The target was a DUF5659 domain-containing protein from Bacteria candidate phyla: MQAENSDYDNGYFTSSELSLCAALITLGFPLYSLDKTNPQKAVFVFKYTPDLDKTIEEFWSKQLRIEPISFFEAQRFVKSRIYGG

The starting antibody Fv, numbered sequentially along each chain, was: VH: EVQLQESGPSLVKPSQTLSLTCSVTGDSITHSQSSWIRKFPGNKLEYMGYILYDGSTYYHPSLKSRISITRDTSKNQYYLQLNSVTTEDTATYYCARNYGQYWGQGTSVTVSS VL: DIVLTQSPATLSVTPGDSVSLSCRASQSVDLNLHWYQQKSHESPRLLIKYAELRESGIPSRFSGSGSGTDFTLSINSVETEDFGMYFCQQDILDPTTFGGGTKLEIK

Folding the sequences together gives this model.
Amino acid sequence: MQAENSDYDNGYFTSSELSLCAALITLGFPLYSLDKTNPQKAVFVFKYTPDLDKTIEEFWSKQLRIEPISFFEAQRFVKSRIYGG
Amino acid sequence: EVQLQESGPSLVKPSQTLSLTCSVTGDSITHSQSSWIRKFPGNKLEYMGYILYDGSTYYHPSLKSRISITRDTSKNQYYLQLNSVTTEDTATYYCARNYGQYWGQGTSVTVSS
Amino acid sequence: DIVLTQSPATLSVTPGDSVSLSCRASQSVDLNLHWYQQKSHESPRLLIKYAELRESGIPSRFSGSGSGTDFTLSINSVETEDFGMYFCQQDILDPTTFGGGTKLEIK
Repeated sequence: MQAENSDYDNGYFTSSELSLCAALITLGFPLYSLDKTNPQKAVFVFKYTPDLDKTIEEFWSKQLRIEPISFFEAQRFVKSRIYGG
Repeated sequence: EVQLQESGPSLVKPSQTLSLTCSVTGDSITHSQSSWIRKFPGNKLEYMGYILYDGSTYYHPSLKSRISITRDTSKNQYYLQLNSVTTEDTATYYCARNYGQYWGQGTSVTVSS
Repeated sequence: DIVLTQSPATLSVTPGDSVSLSCRASQSVDLNLHWYQQKSHESPRLLIKYAELRESGIPSRFSGSGSGTDFTLSINSVETEDFGMYFCQQDILDPTTFGGGTKLEIK
């Protein structure tokens, strides 16, 4: 299930999982690009780091701690990039 | 509240090693990237390098032969060592964490004979 | 290396004016353009990340726009505490680089 919307590819991590992408953006992880070639599915491309991998594990294990207002603003940002223009 | 504080000498002689400490409170240094940035006279910023949670490092190519960034997780501190300094290394040195979300106050270092 | 060119170098304004600061990248950085403020005798402060996402605690008079190579920081109705240096920064490619800065000063 987790791999269906996320992938590791030669120094990058890609994901279309909105909440995960918002968490990574809240924490400042370098974003290589937003791939909207498929208009039905935006893909966020992050530069891989060991910190990113650790954060992803914490996110899915429900152990990640982030500031709630910052996370809310990041979710709005992610949604605007996916659904808006 | 996350706080960063640089400490170290304000004057270093040419050819010596500059050693700085960043002391971190309010969060573990293993939770995010820990970096060093310096600001030269004339307001030019240079990103020097970083250390990640697993201890891996990245260094600016122009500094790679003489820079070292290390840490002591038990003290929640990380360190900059810059070997063989010249007057061109005169700058204000900052520690910064979480991809620029937190910065120390900065410490002014002059390299002079 | 990615070169970030900021213009103008100095912007002289009266409090209450609205201004725009430019940052142009030598190659596309997609969304990876961040804005910092540095007041005299202070450390840099992150204002905007990913071109347009305002950092927590930053007043709404600050906004960012752009993507690719051309980016703008806008300050709507400059306040006296806004005077200082503004830097853009990219982190899409190592080495991470900063622009040369724009000084916002009182007219």

All structures and effects on binding came from computational prediction, and none was measured.

The light E52M mutation replaced a CDR-L2 glutamate that lay against target Phe77 and formed a salt bridge with Arg81. Should the binder carry it, affinity was predicted to fall. Methionine kept the Phe77 contact but could not pair with Arg81, which probably explained the loss. The starting design remained the parent sequence.

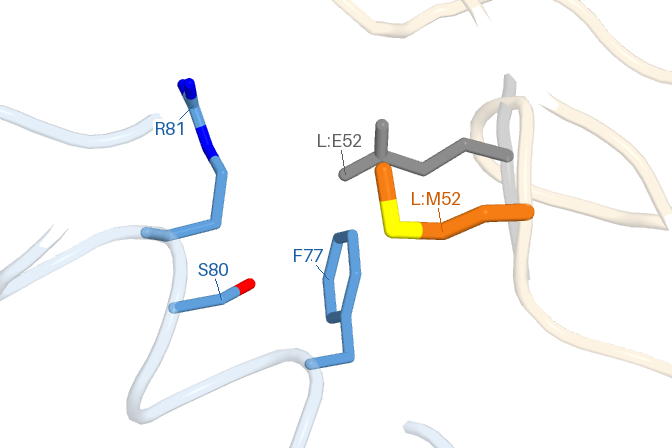
Light E52M is shown with target Phe77, Ser80 and Arg81, with the old side chain in gray, the new one in orange and target residues in blue. These views use one predicted model apiece and draw its polar contacts as dashes; a bond that most other predictions lack is treated as absent in the text.

Heavy Y53H changed a CDR-H2 tyrosine that rested on target Pro50, Asp51 and Lys54 and made a backbone hydrogen bond to Asp51. The predicted effect on binding was neutral. Histidine retained these contacts and added a hydrogen bond to Asp51, while heavy Leu52 and light Asp91 each lost an interaction. A smaller aromatic ring seemed sufficient, but the mutation was not kept.

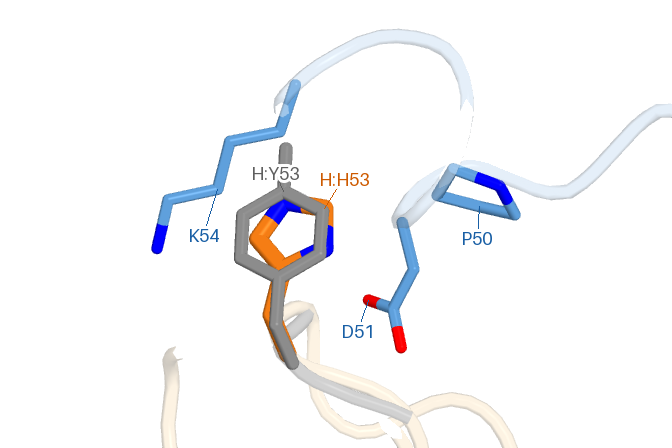
Heavy Y53H is shown with target Pro50, Asp51 and Lys54.

Light L31D placed an acid in CDR-L1, where leucine had leaned on target Arg81. The model indicated a greatly weakened interface and gave no reliable binding geometry. Although aspartate might have paired with arginine, the position appeared to need the nonpolar surface of leucine more than a complementary charge.

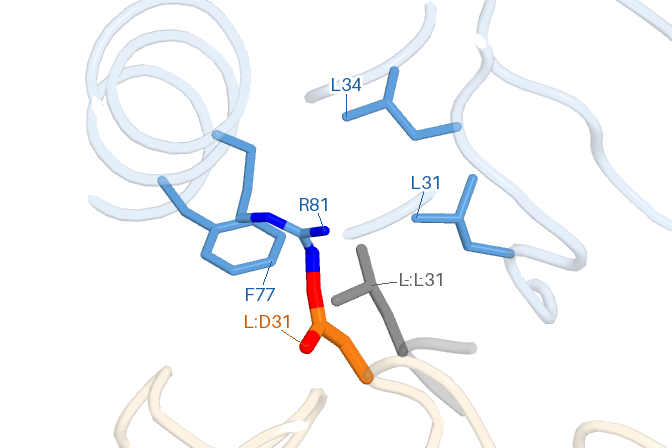
Light L31D is shown with target Leu31, Leu34, Phe77 and Arg81.

Light L53Q/D91I altered Leu53 of CDR-L2, which covered target Glu73, Ala74 and Phe77, and Asp91 of CDR-L3, which touched Pro30 and made a backbone hydrogen bond to Lys47. With both mutations, predicted affinity fell steeply, and the mutant could not be placed with confidence. A polar group on the nonpolar helix face or the loss of the acid could have been responsible, and the two were not separated.

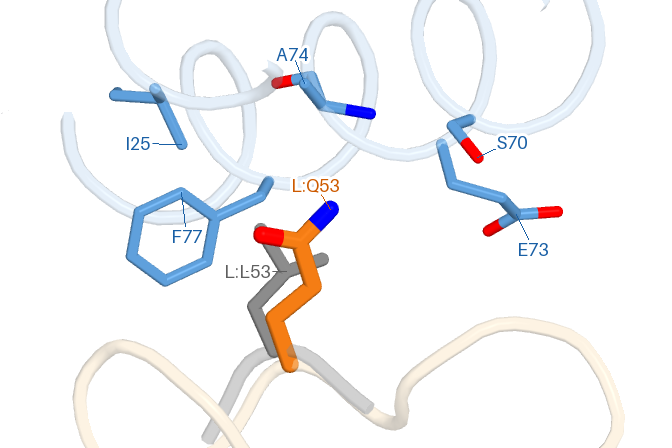
Light L53Q is shown with target Ile25, Ser70, Glu73, Ala74 and Phe77.

Heavy Y99K replaced the CDR-H3 tyrosine lying across target Gly28, Phe29 and Pro30. Its computed effect on binding was strongly negative, and no dependable complex emerged. This loop probably required a broad, flat ring, which a flexible, charged lysine could not supply.

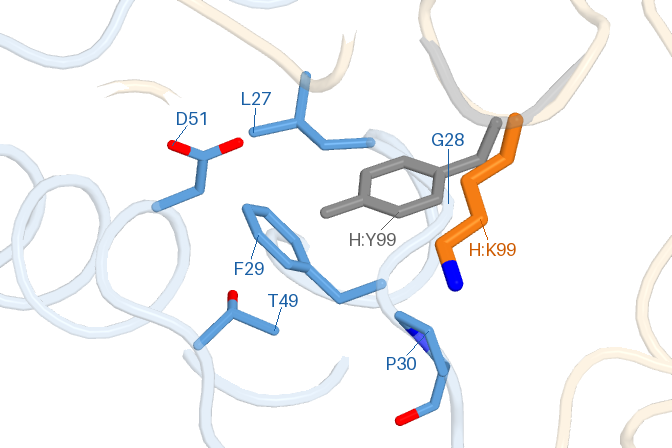
Heavy Y99K, laid onto the earlier design's pose, is shown with target Leu27, Gly28, Phe29, Pro30, Thr49 and Asp51.

Heavy N98Q lengthened a CDR-H3 side chain that only grazed target Leu27. According to the model, it strengthened the interface. Glutamine also made only marginal contact with Leu27, and heavy Leu52 lost its contact with Thr49, so the contacts did not explain the gain. This mutant became the parent sequence.

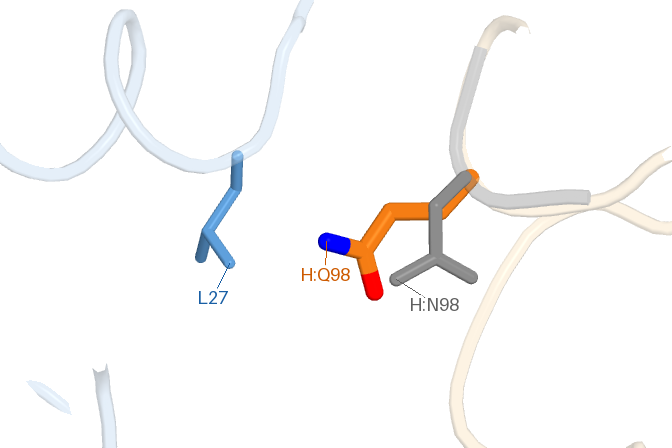
Heavy N98Q is shown with target Leu27.

Light Y50R changed a CDR-L2 tyrosine that nestled among target Ile25, Gly28, Leu31 and Phe77 and hydrogen-bonded to the backbone of Gly28 and Phe29. Should the binder carry this mutation, affinity was expected to drop sharply. Arginine found no stable contact, the antibody shifted, and heavy Thr30, light Asn32 and light Lys49 lost interactions. The largely nonpolar site seemed to suit a ring tipped with a hydroxyl far better than a charged group. The parent sequence was retained.

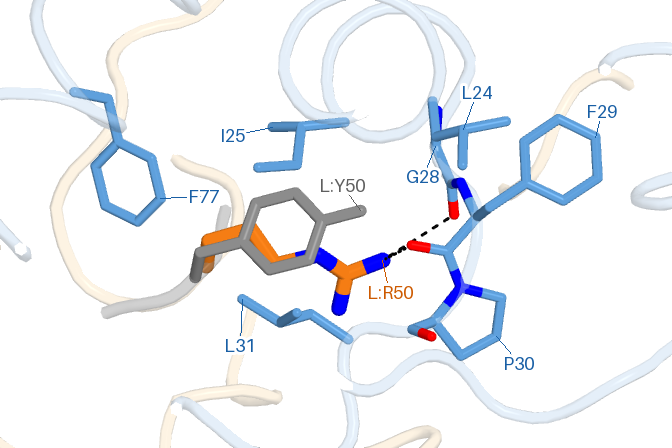
Light Y50R is shown with target Leu24, Ile25, Gly28, Phe29, Pro30, Leu31 and Phe77.

The next mutant combined heavy L52M, at a CDR-H2 leucine touching target Pro50 and Asp51, with light L53T, at the leucine over Glu73, Ala74 and Phe77. The predicted effect was strongly negative, with no trustworthy placement on the target. Both mutants that made light position 53 polar had thus fared badly, suggesting a need for hydrophobic bulk, although each carried a second mutation.

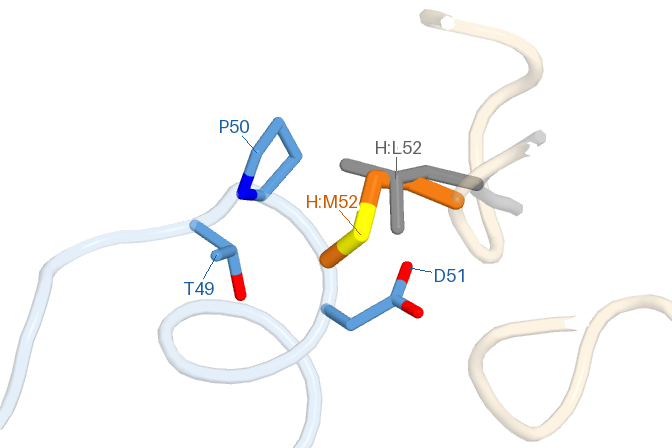
Heavy L52M, laid onto the earlier design's pose, is shown with target Thr49, Pro50 and Asp51.

Heavy I29N/S32M changed CDR-H1, where Ile29 had no persistent target contact and Ser32 just brushed Asp51. The model indicated a stronger interface. Met32 settled against target Leu27 and Phe29, while Asn29 lightly touched Leu27 and Arg65. Heavy His31 gained contacts with Asp51 and Lys54 and a hydrogen bond to Thr55, whereas heavy Thr30, Leu52 and Tyr53 lost interactions. New hydrophobic burial and a repositioned loop were plausible causes, but neither mutation was tested alone. Both entered the parent sequence.

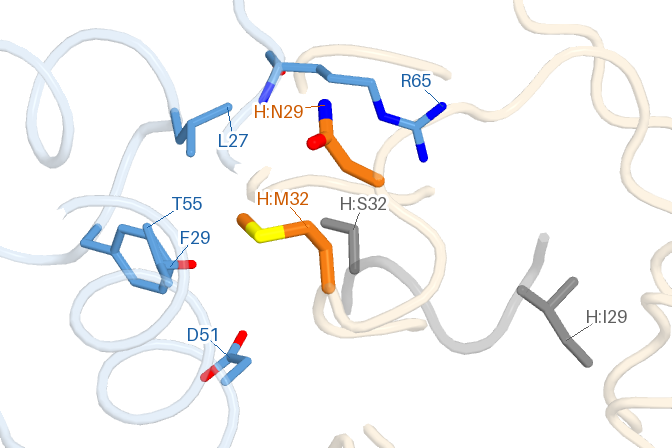
Heavy I29N/S32M is shown with target Leu27, Phe29, Asp51, Thr55 and Arg65.

Light D91E extended the aspartate that touched target Pro30 and made a backbone hydrogen bond to Lys47. With this mutation, affinity was predicted to rise. Glutamate kept the hydrogen bond but left Pro30, and light Leu31 took over from light Asn32 in packing against target Leu31. The longer acid may have let the neighboring loops settle differently, though the contacts gave no clear explanation. The mutation was carried forward.

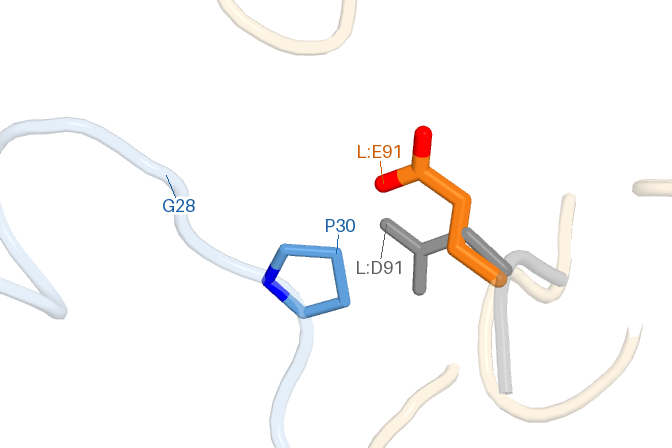
Light D91E is shown with target Gly28 and Pro30.

Heavy Y53L was paired with light Y50E, removing the tyrosine over target Pro50, Asp51 and Lys54 and the one among Ile25, Gly28, Leu31 and Phe77. The computed effect on binding was severely negative, and the complex could not be modelled with confidence. A charge at light position 50 was the likelier cause, given the result with arginine, but loss of the heavy-chain ring may have contributed.

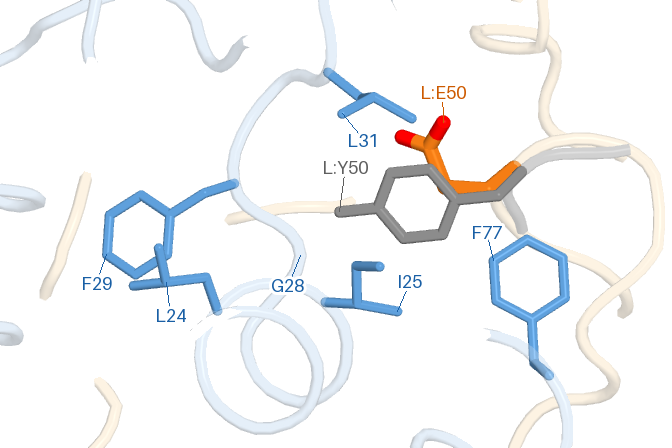
Light Y50E, laid onto the earlier design's pose, is shown with target Leu24, Ile25, Gly28, Phe29, Leu31 and Phe77.

Heavy Y99W enlarged the ring that covered target Gly28, Phe29 and Pro30 and, in this parent sequence, hydrogen-bonded to Asp51. In the model, interface strength was essentially unchanged. Tryptophan covered the same loop and reached Thr49 but gave up the hydrogen bond. Heavy Leu52 and Tyr53 regained interactions with Asp51, while heavy His31 and Met32 lost some of theirs. Unlike lysine, another aromatic residue apparently served as well as tyrosine, which was retained.

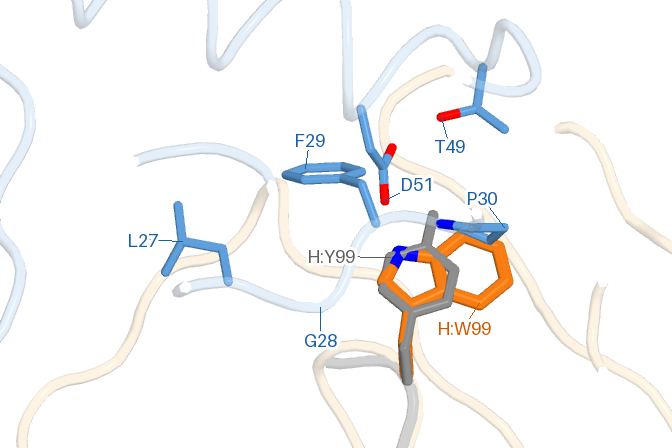
Heavy Y99W is shown with target Leu27, Gly28, Phe29, Pro30, Thr49 and Asp51.

Light I92Y replaced a CDR-L3 isoleucine that sat against target Tyr32 and made a backbone hydrogen bond to Lys47. Should the binder carry it, affinity was predicted to decline. Tyrosine preserved both interactions, so the contacts did not account for the result, although a compact aliphatic side chain may simply have fitted better. The mutation was not adopted.

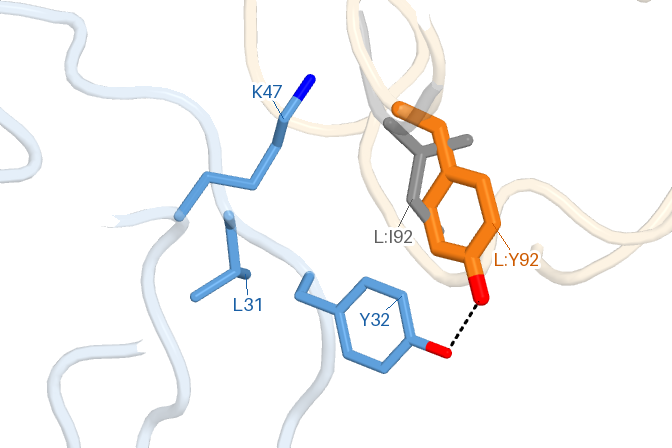
Light I92Y is shown with target Leu31, Tyr32 and Lys47.

The same light I92Y mutation was then combined with heavy H31Y, at the histidine that touched target Asp51 and Lys54 and hydrogen-bonded to Thr55. The predicted effect on binding was negative. Heavy Tyr31 kept these interactions and reached along the helix to hydrogen-bond with Glu58, and light Ser56 bonded to Glu67. Light Tyr92 stayed against target Tyr32 but lost its bond to Lys47. Because I92Y was unfavorable alone, it may have accounted for the decline, leaving the value of H31Y unresolved.

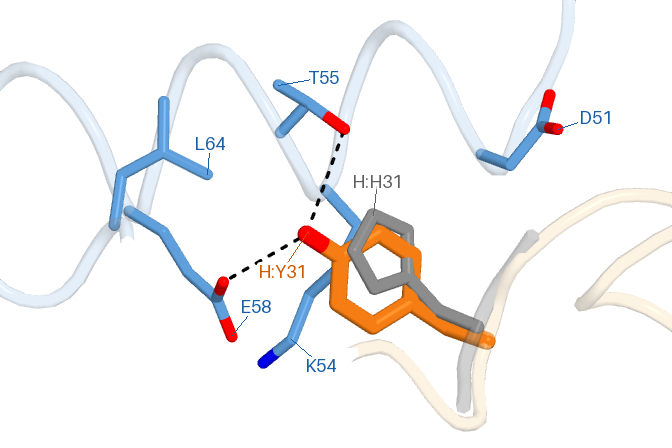
Heavy H31Y is shown with target Asp51, Lys54, Thr55, Glu58 and Leu64.

Heavy Y99W, at the tyrosine over the target loop from Gly28 to Pro30, was next joined by light D94E, at a CDR-L3 aspartate that only skimmed Lys47. The model left the interface about as strong as before. Tryptophan again traded the Asp51 hydrogen bond for contact with Thr49, and Glu94 remained peripheral, with mixed gains and losses elsewhere. As Y99W alone was neutral, the longer acid appeared to add little, and neither mutation was kept.

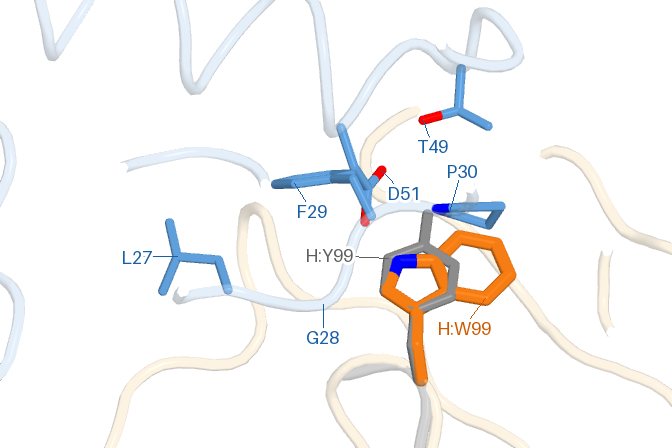
Heavy Y99W is shown with target Leu27, Gly28, Phe29, Pro30, Thr49 and Asp51.

Light L31N replaced the leucine that now contacted both target Leu31 and Arg81. With this mutation, predicted affinity fell sharply. Asparagine touched and hydrogen-bonded to Arg81 but left target Leu31. Light Asp94 gained a salt bridge with Lys47, while light Glu91 and Ile92 lost their backbone hydrogen bonds to it. Together with L31D, this suggested that polar interactions could not substitute for hydrophobic packing here.

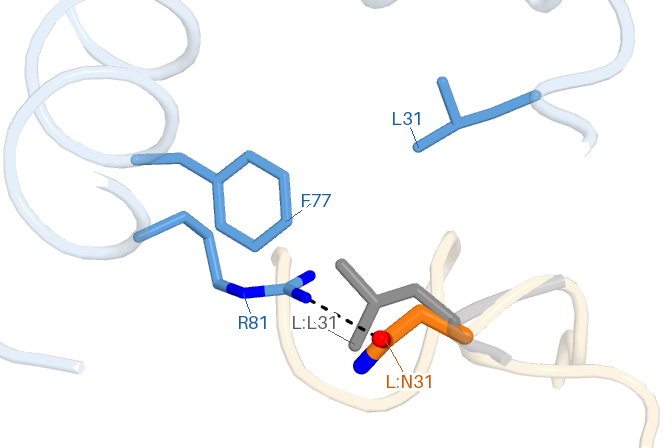
Light L31N is shown with target Leu31, Phe77 and Arg81.

Heavy Y53W, at the tyrosine on target Pro50, Asp51 and Lys54, was combined with light N32I, at a CDR-L1 asparagine hydrogen-bonded to the backbone of target Leu31. The computed effect was strongly negative. Trp53 touched Lys54 and made a backbone hydrogen bond to Asp51 but no longer rested on Pro50 or Asp51. Ile32 met target Leu31 and Tyr32 without the hydrogen bond. Light Lys49 and Ser56 gained interactions, but light Asp30 left Ser33 and light Leu31 lost both its partners. An oversized ring or a disturbed CDR-L1 could each have been responsible, and the parent sequence stood.

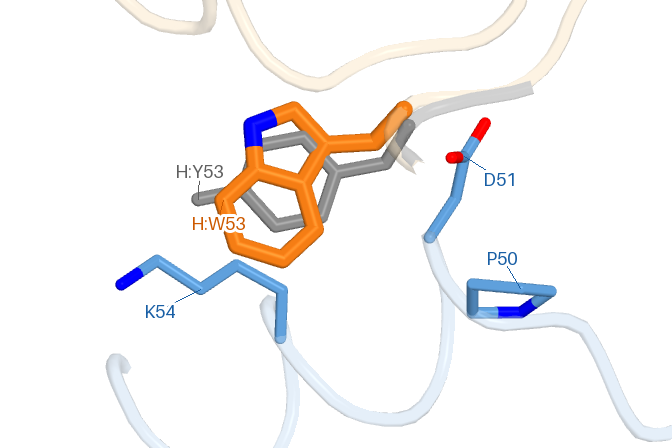
Heavy Y53W is shown with target Pro50, Asp51 and Lys54.

The best design carried heavy I29N/S32M/N98Q and light D91E, and its confidently modelled interface was predicted to be far stronger than that of the starting design: VH: EVQLQESGPSLVKPSQTLSLTCSVTGDSNTHMQSSWIRKFPGNKLEYMGYILYDGSTYYHPSLKSRISITRDTSKNQYYLQLNSVTTEDTATYYCARQYGQYWGQGTSVTVSS VL: DIVLTQSPATLSVTPGDSVSLSCRASQSVDLNLHWYQQKSHESPRLLIKYAELRESGIPSRFSGSGSGTDFTLSINSVETEDFGMYFCQQEILDPTTFGGGTKLEIK

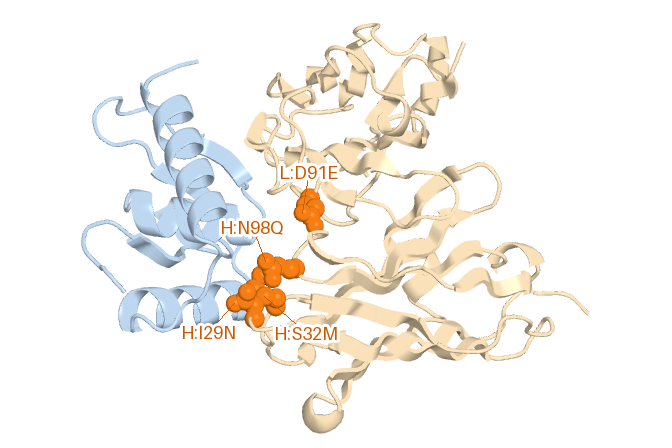
The whole final complex is shown with the target in pale blue, the binder in pale orange and the side chains that differ from the start as orange spheres.

Overall, the predictions favored aromatic cover of the target segment from Ile25 to Leu31, provided by tyrosine at light position 50 and by tyrosine or tryptophan at heavy position 99. Near target Leu31, Phe77 and Arg81, they favored leucine at light position 31, an acid at light position 52 to pair with Arg81 and, less certainly, leucine at light position 53. Around target Tyr32 and Lys47, glutamate at light position 91 and isoleucine at 92 were preferred, with their backbone hydrogen bonds intact. Tyrosine or histidine at heavy position 53 suited the patch formed by Pro50, Asp51 and Lys54. Beside target Leu27 and Phe29, the predictions favored heavy Gln98 and the pair of heavy Asn29 and Met32.

The changes to avoid were a charge in place of light Tyr50 or heavy Tyr99, a small polar residue in place of light Leu31, loss of the Arg81 salt bridge and tyrosine at light position 92. The predicted gains came from residues at the margins of the contact surface or from a conservative extension, with the central aromatic and hydrophobic contacts left in place.